User: The target is a Sigma-70 family RNA polymerase sigma factor from Bacillota, possibly just one domain of it.

Target sequence: MTAKDYLNRPFILNNKINDKLIKLECYKELSTSVSSPSFEEKFSGTRNLEPPFVRYLGKISDLEEEIKADYEQLEDMKKEIDAEIDKLEDPYEQLILRYRYLMFMPMNQIATKVHYTLRWTQRIHNRAIENFERVHPSSP

Starting minibinder: SLPENPLEYLKEVVEEAKNDPEQRKYLNHYRDTLAEAEKLKAKGKDGSKEFNEIVEDAIEAFEGIKKEEQ

Backbone model:
Amino acid sequence: MTAKDYLNRPFILNNKINDKLIKLECYKELSTSVSSPSFEEKFSGTRNLEPPFVRYLGKISDLEEEIKADYEQLEDMKKEIDAEIDKLEDPYEQLILRYRYLMFMPMNQIATKVHYTLRWTQRIHNRAIENFERVHPSSP
Amino acid sequence: SLPENPLEYLKEVVEEAKNDPEQRKYLNHYRDTLAEAEKLKAKGKDGSKEFNEIVEDAIEAFEGIKKEEQ
């Protein structure tokens, strides 16, 4: 696993959480559609005629637990990565990696916050990745 | 374009930035550029593309702020 692959793990998990949040919103909308169920729905599940909100309650509960677990994993992952970033000697290398990989900030916005040009920010980011690789023995 | 003595000019930029509140925000950028340019010169790479690019980047930032202060 490269340093960039390791550092990008929070962003990947964050995207999976966002996908689940969208899915949860869809289930909540469907669960509140309790007005006239379609005629086909009333007859298609004769032994298990459940209103739409009951059908989705289990799915909502399960998905909420998944999202909660994912947020806990994300926070643990960020704490782990932050501790590895602390091993770098240069405070600006640390700051740029935190903005980029823990806060998901684009490089041009990072440059504004640290008072570097975009070009210099990109150069220091690359140096930070190289130094991170040396102090983080994630793979040979 | 580059000054005749880029490293000496960068040293002047660093000293001026200490005393100008708007330039002072970029002081770490100027000092890091000077240190990197000196390392490149020690490797015989003064005048290289990499050397010229980092020096020009710092000078453009410094001159840009200086122009806005007028």
């Amino acid at each position: 696993m490269t340093a960039k692959d390791y550092l990008n793990r929070p962003f990947i998990l964050n995207n999976k959480i966002n996908d689940k949040l969208i899915k949860l919103e869809c289930y909540k909308e469907l669960s509140t559609s309790v007005s006239s169920p379609s005629f086909e729905e009333k007859f298609s599940g004769t032994r298990n005629l459940e209103p739409p909100f009951v059908r989705y309650l289990g799915k909502i509960s399960d998905l909420e637990e998944e999202i909660k677990a994912d947020y806990e994993q994300l926070e643990d992952m960020k704490k782990e990565i932050d501790a590895e970033i602390d091993k770098l000697e240069d405070p600006y290398e640390q700051l740029i990696l935190r903005y980029r990989y823990l806060m998901f900030m684009p490089m041009n916005q990072i440059a504004t916050k640290v008072h570097y040009t975009l070009r210099w920010t990109q150069r220091i980011h690359n140096r930070a990745i190289e130094n991170f690789e040396r102090v983080h023995p994630s793979s040979p | 374009s580059l000054p005749e003595n880029p490293l000496e000019y960068l040293k002047e930029v660093v000293e001026e930035a200490k005393n100008d509140p708007e330039q002072r925000k970029y002081l770490n950028h100027y000092r890091d550029t000077l240190a990197e340019a000196e390392k490149l010169k020690a490797k015989g790479k003064d005048g290289s593309k990499e050397f010229n690019e980092i020096v020009e980047d710092a000078i453009e930032a410094f001159e840009g702020i200086k122009k806005e202060e007028q």

How does the binder sit?

Model: All structures and binding changes here come from computational prediction, not from experiments. On the binder's helix 2, K25 and Y26 meet the target's loop at H115, with Y26 also reaching Y116. Binder H29 lies against target Y116, T117 and W120, and binder D32 hydrogen-bonds to Y116 and touches W120, close to the target's like-charged D90. Helix 3 lies along target T117, R119, W120 and R123.

User: What does E to W at position 50 do?

Model: Binder E50, on helix 3, rests against target R123 in a salt bridge. With tryptophan, the modelled interaction gets much weaker, and no reliable pose emerges. Lost charge pairing or added bulk could be responsible. The starting design remains the incumbent.

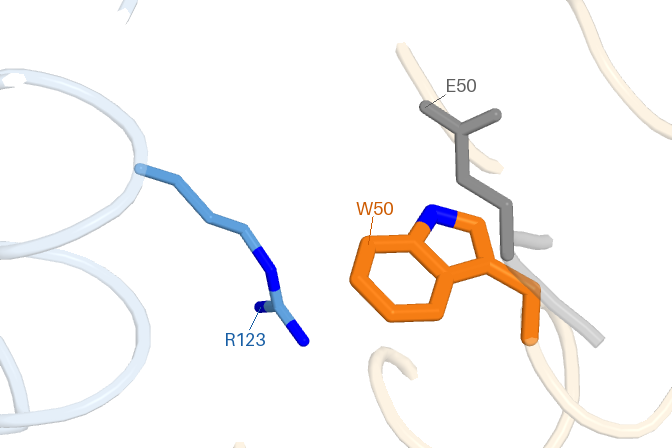
E to W at position 50 beside target R123, with the old side chain gray, the new one orange and target residues blue. The close-ups each come from a single predicted structure, whose polar contacts are dashed; the description keeps to bonds found in a majority of the models.

User: What about N to H at position 28 with A to K at position 35?

Model: Both are on helix 2. N28 touches target Y92 and hydrogen-bonds to Y116, while A35 has no stable partner. The pair is predicted to be beneficial and becomes the incumbent. H28 nestles among target Y92, H115 and Y116, hydrogen-bonding to Y92 and the backbone of V114. K35 finds no lasting contact, so histidine is the likelier cause, though the edits are not separated.

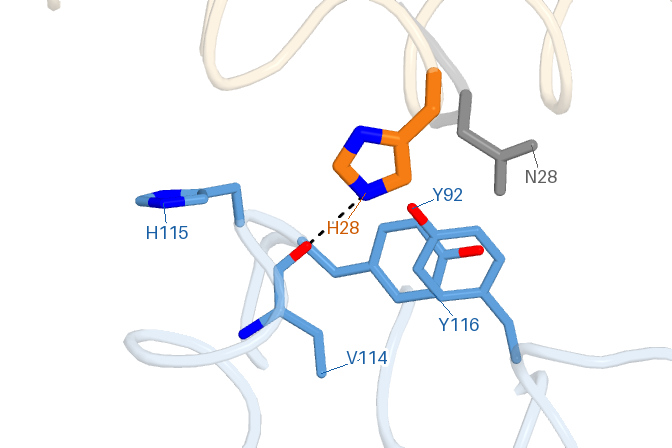
N to H at position 28, with target Y92, V114, H115 and Y116.

User: And H to Y at position 28?

Model: This replaces the ring that links target Y92 to the V114–Y116 stretch. The modelled interaction gets weaker, so H28 stays. Tyrosine keeps only a contact with Y92, probably because it cannot reproduce histidine's hydrogen-bond geometry. New salt bridges from binder D32 and E36 to target R127 do not compensate.

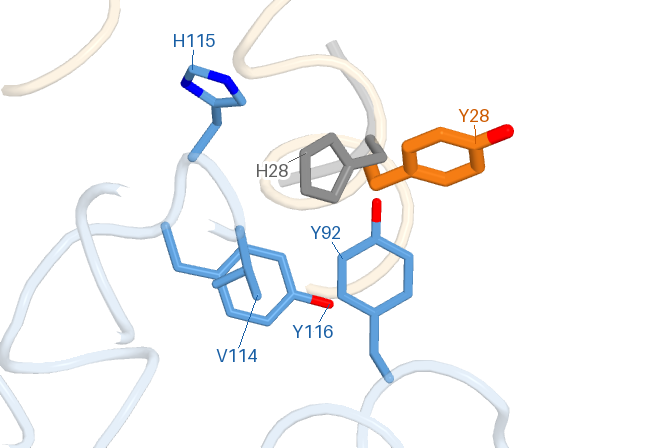
H to Y at position 28, with target Y92, V114, H115 and Y116.

User: How does I to F at position 54 fare?

Model: I54, on helix 3, sits against target W120 and R123. The edit is predicted to be strongly deleterious and is dropped. Phenylalanine touches the same residues, and binder D57 gains a salt bridge to target R119, but binder E50 loses R123 and binder Y26 loses Y116. The larger ring may disturb how the helices seat.

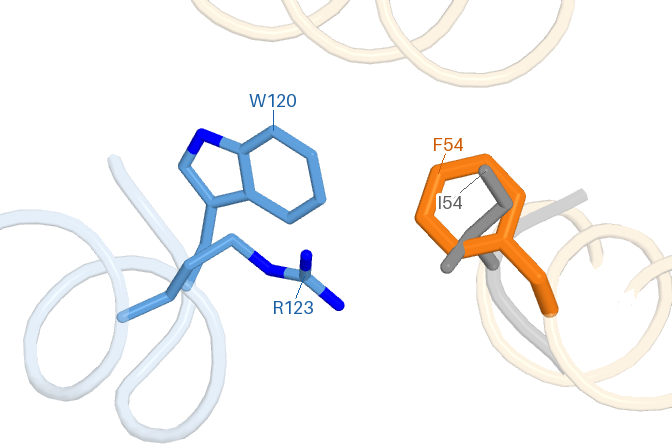
I to F at position 54 near target W120 and R123, with the old binder superposed on the new pose.

User: What happens with E to N at position 36?

Model: E36, on helix 2, touches target W120 and pairs with R123. The modelled interaction gets far weaker, and the incumbent stands. Asparagine only grazes target W120 and R127. Binder H28 loses V114 and H115, and takes over the Y116 hydrogen bond from binder D32, which now pairs with R127. A shorter, neutral side chain apparently cannot anchor this end of the helix.

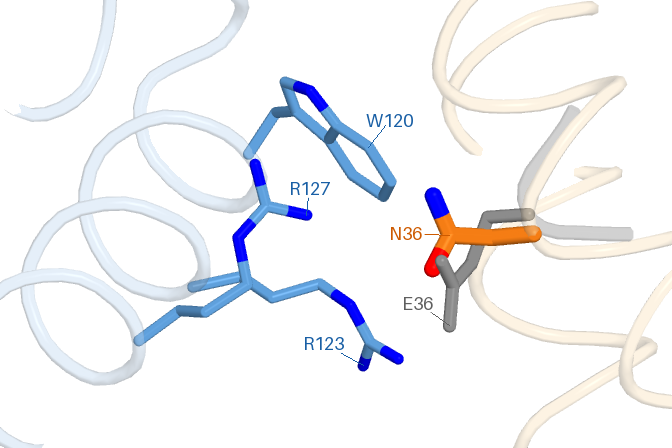
E to N at position 36, with target W120, R123 and R127.

User: What about H to G at position 28?

Model: This removes the side chain contacting target Y92, V114, H115 and Y116. The predicted effect is strongly deleterious, so histidine is kept. Glycine merely brushes Y116. It has no side chain for hydrogen bonding and may also loosen the helix.

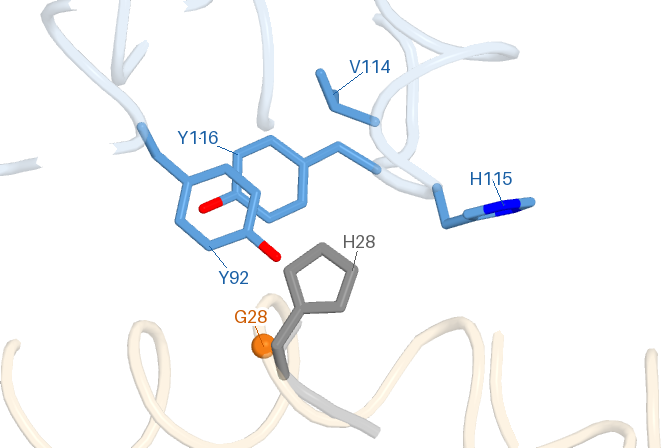
H to G at position 28, with target Y92, V114, H115 and Y116.

User: And H to F at position 28?

Model: Histidine's hydrogen bonds go to target Y92 and V114. With phenylalanine the modelled interaction gets much weaker, leaving the incumbent in place. The ring touches only Y92, and binder Y26 loses target Y116. Taken with tyrosine, this suggests that aromatic character is insufficient without histidine's compact size and ring nitrogens.

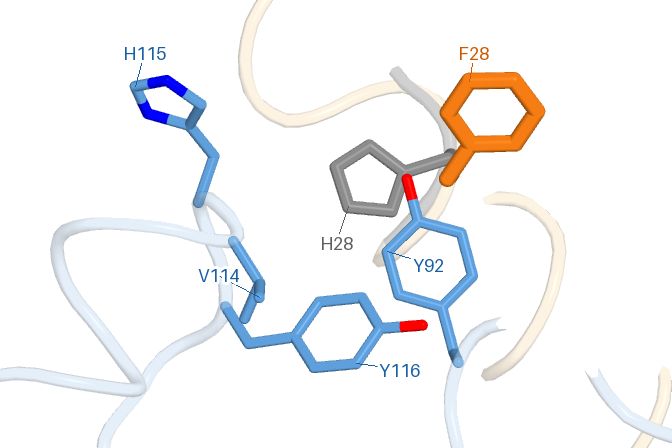
H to F at position 28, with target Y92, V114, H115 and Y116.

User: What does T to V at position 33 do?

Model: T33, on helix 2, makes only glancing contact with target W120. The modelled interaction gets stronger, and this design becomes the incumbent. Valine settles against W120, although binder Y26 loses target Y116. Exchanging a hydroxyl for a methyl keeps the shape and probably gives the tryptophan a better nonpolar partner.

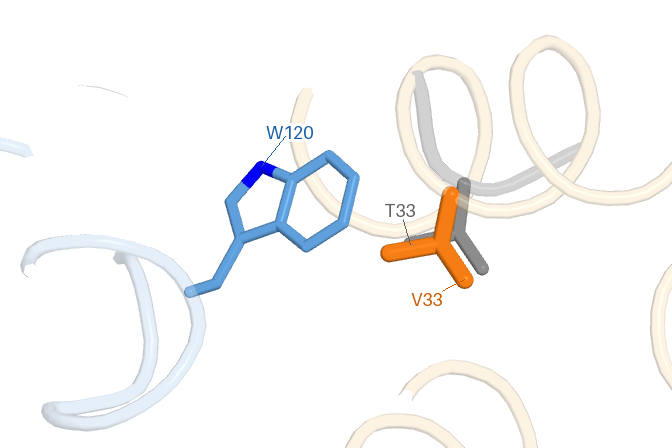
T to V at position 33, beside target W120.

User: How about E to P at position 36?

Model: E36 contacts target W120 and forms a salt bridge with R123. Proline is predicted to be deleterious and is not kept. The pose moves, placing P36 against the target's I22, E25 and C26. Binder D32 loses W120, while binder E50 and I54 no longer lie against R123. As with asparagine, the missing charge is a plausible cause, and proline may also distort the helix.

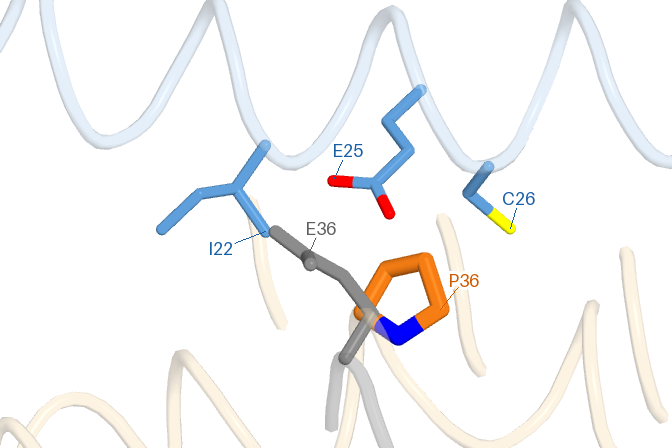
E to P at position 36 near target I22, E25 and C26, with the old binder superposed on the new pose.

User: What of E to A at position 50 together with D to E at position 57?

Model: On helix 3, E50 pairs with target R123, while D57 hydrogen-bonds to target T117 and touches R119. The modelled interaction gets weaker, so neither edit carries forward. E57 keeps aspartate's contacts, but A50 has no stable partner. Binder H29 also loses T117, and binder I54 loses R123. The missing salt bridge is the likelier cause, consistent with tryptophan at 50, but position 57 may contribute.

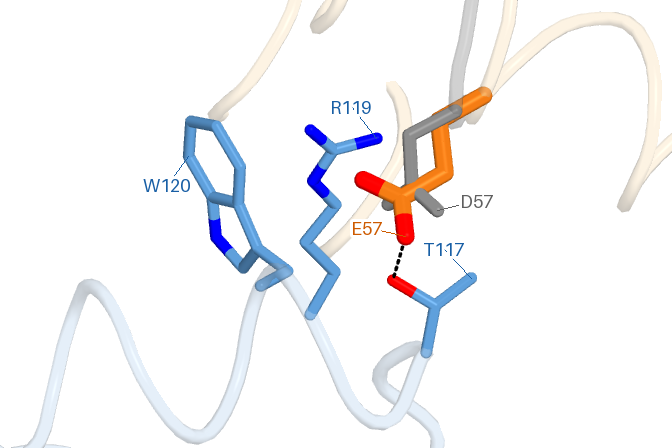
D to E at position 57, with target T117, R119 and W120.

User: And H to Q at position 28 with D to R at position 57?

Model: H28 holds target Y92 and V114–Y116, and D57 holds T117 beside R119. Together the edits are predicted to be strongly deleterious, and the incumbent is unchanged. No dependable pose is found. Glutamine may not replace the ring, and arginine could repel target R119, but their effects cannot be separated.

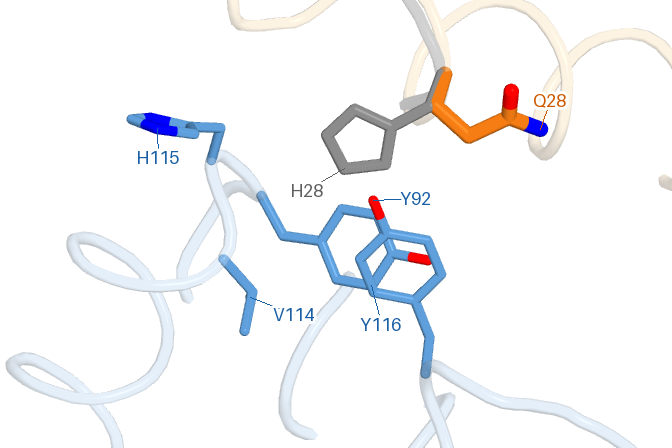
H to Q at position 28, with the variant superposed on the earlier design's pose near target Y92, V114, H115 and Y116.

User: What does R to K at position 24 do?

Model: R24, on helix 2, has no persistent target contact. The edit is predicted to be neutral and is not adopted. Lysine likewise finds no partner and preserves the charge, which probably explains the lack of change.

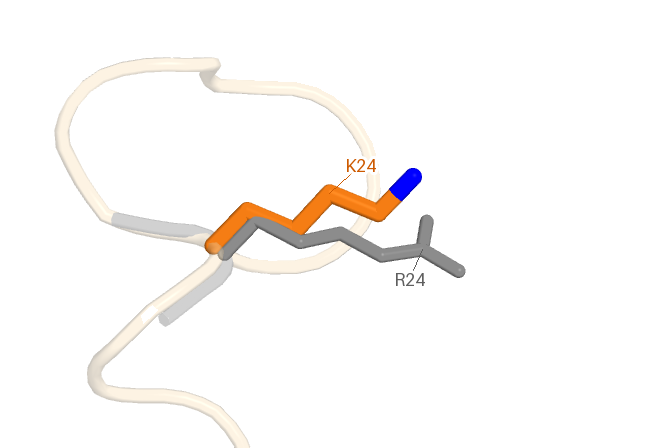
R to K at position 24, with no target residue near enough to draw.

User: What about E to Q at position 69?

Model: E69, near the end of helix 3, makes no regular contact with the target. The modelled interaction stays about the same, as does the incumbent. Glutamine also lies clear of the target, so this charge seems to matter little.

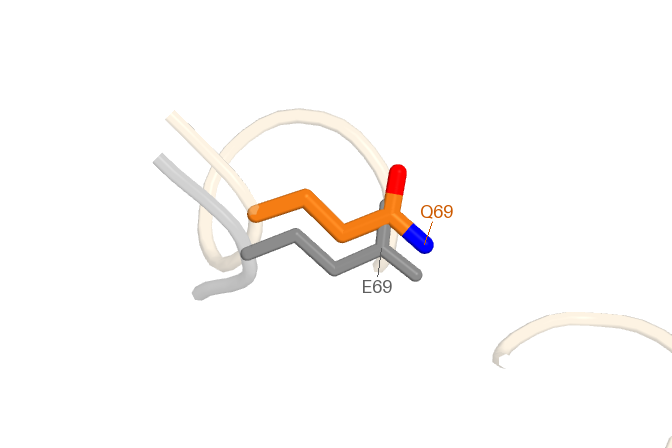
E to Q at position 69, with no target residue near enough to draw.

User: How do K to M at position 25 and D to L at position 57 fare together?

Model: K25 leans on target H115, while D57 hydrogen-bonds to T117 and touches R119. The modelled interaction gets far weaker, and both edits are discarded. The design has no trustworthy pose. Leucine cannot make aspartate's hydrogen bond, which may matter, though methionine could share the blame.

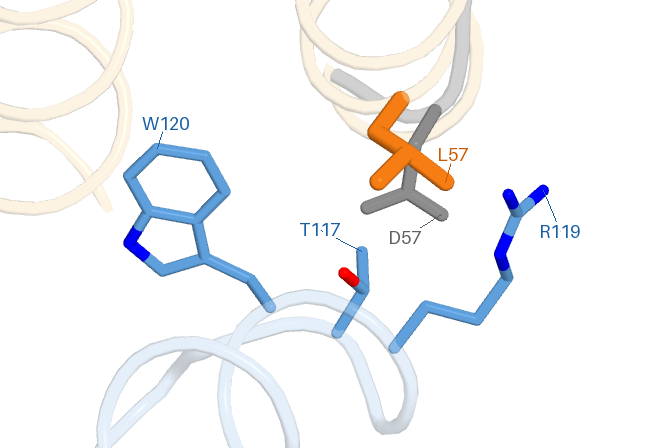
D to L at position 57, with target T117, R119 and W120.

User: And K to P at position 25?

Model: K25's partner is the target's loop residue H115. The predicted effect is neutral, so the incumbent keeps lysine. Proline still touches H115, suggesting that the contact needs neither charge nor length. That points toward leucine at 57 as the problem in the previous design, without proving it.

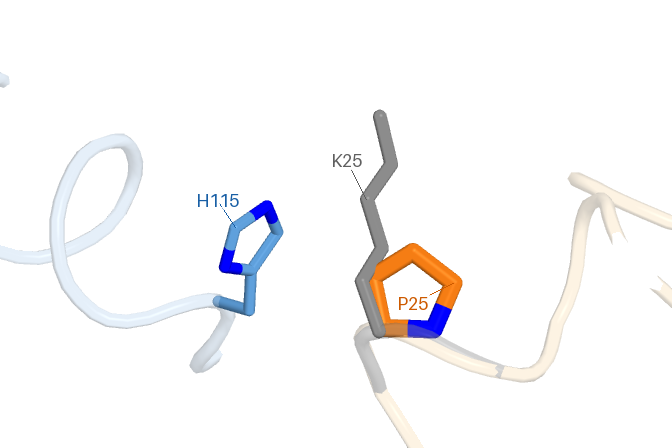
K to P at position 25, beside target H115.

User: What happens with A to H at position 61?

Model: A61, on helix 3, only just reaches target T117. The edit is predicted to be beneficial, giving a new incumbent. Histidine lies against T117, and binder Y26 regains target Y116. The larger side chain probably fills space that alanine leaves open.

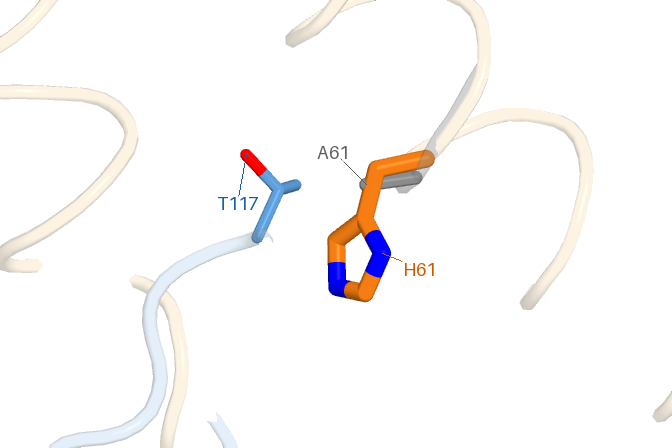
A to H at position 61, beside target T117.

User: Which design is best overall?

Model: The one carrying H28, K35, V33 and H61. Its modelled interaction is much stronger than the starting design's, and its interface is confidently predicted.

Final sequence: SLPENPLEYLKEVVEEAKNDPEQRKYLHHYRDVLKEAEKLKAKGKDGSKEFNEIVEDAIEHFEGIKKEEQ

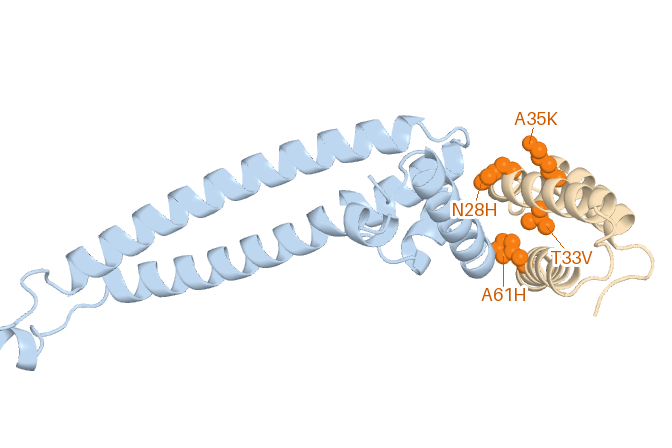
The whole final complex, with the target pale blue, the binder pale orange and side chains that differ from the start as orange spheres.

User: What does this target want from a binder?

Model: The predictions favor histidine at binder position 28, hydrogen-bonding to target Y92 and the V114 backbone. Around target W120, they favor compact nonpolar side chains at 33 and 54, alongside binder H29 and D32. Glutamates at 36 and 50 suit target R123. At target T117, they favor histidine at 61 and probably an acidic hydrogen-bond acceptor at 57.

They disfavor glycine or larger aromatics at 28, phenylalanine at 54, and replacing either glutamate that pairs with R123. Arginine and leucine at 57 look risky, though each appears only in a paired edit. Binder positions 24, 25 and 69 tolerate the single edits tried, with no predicted gain.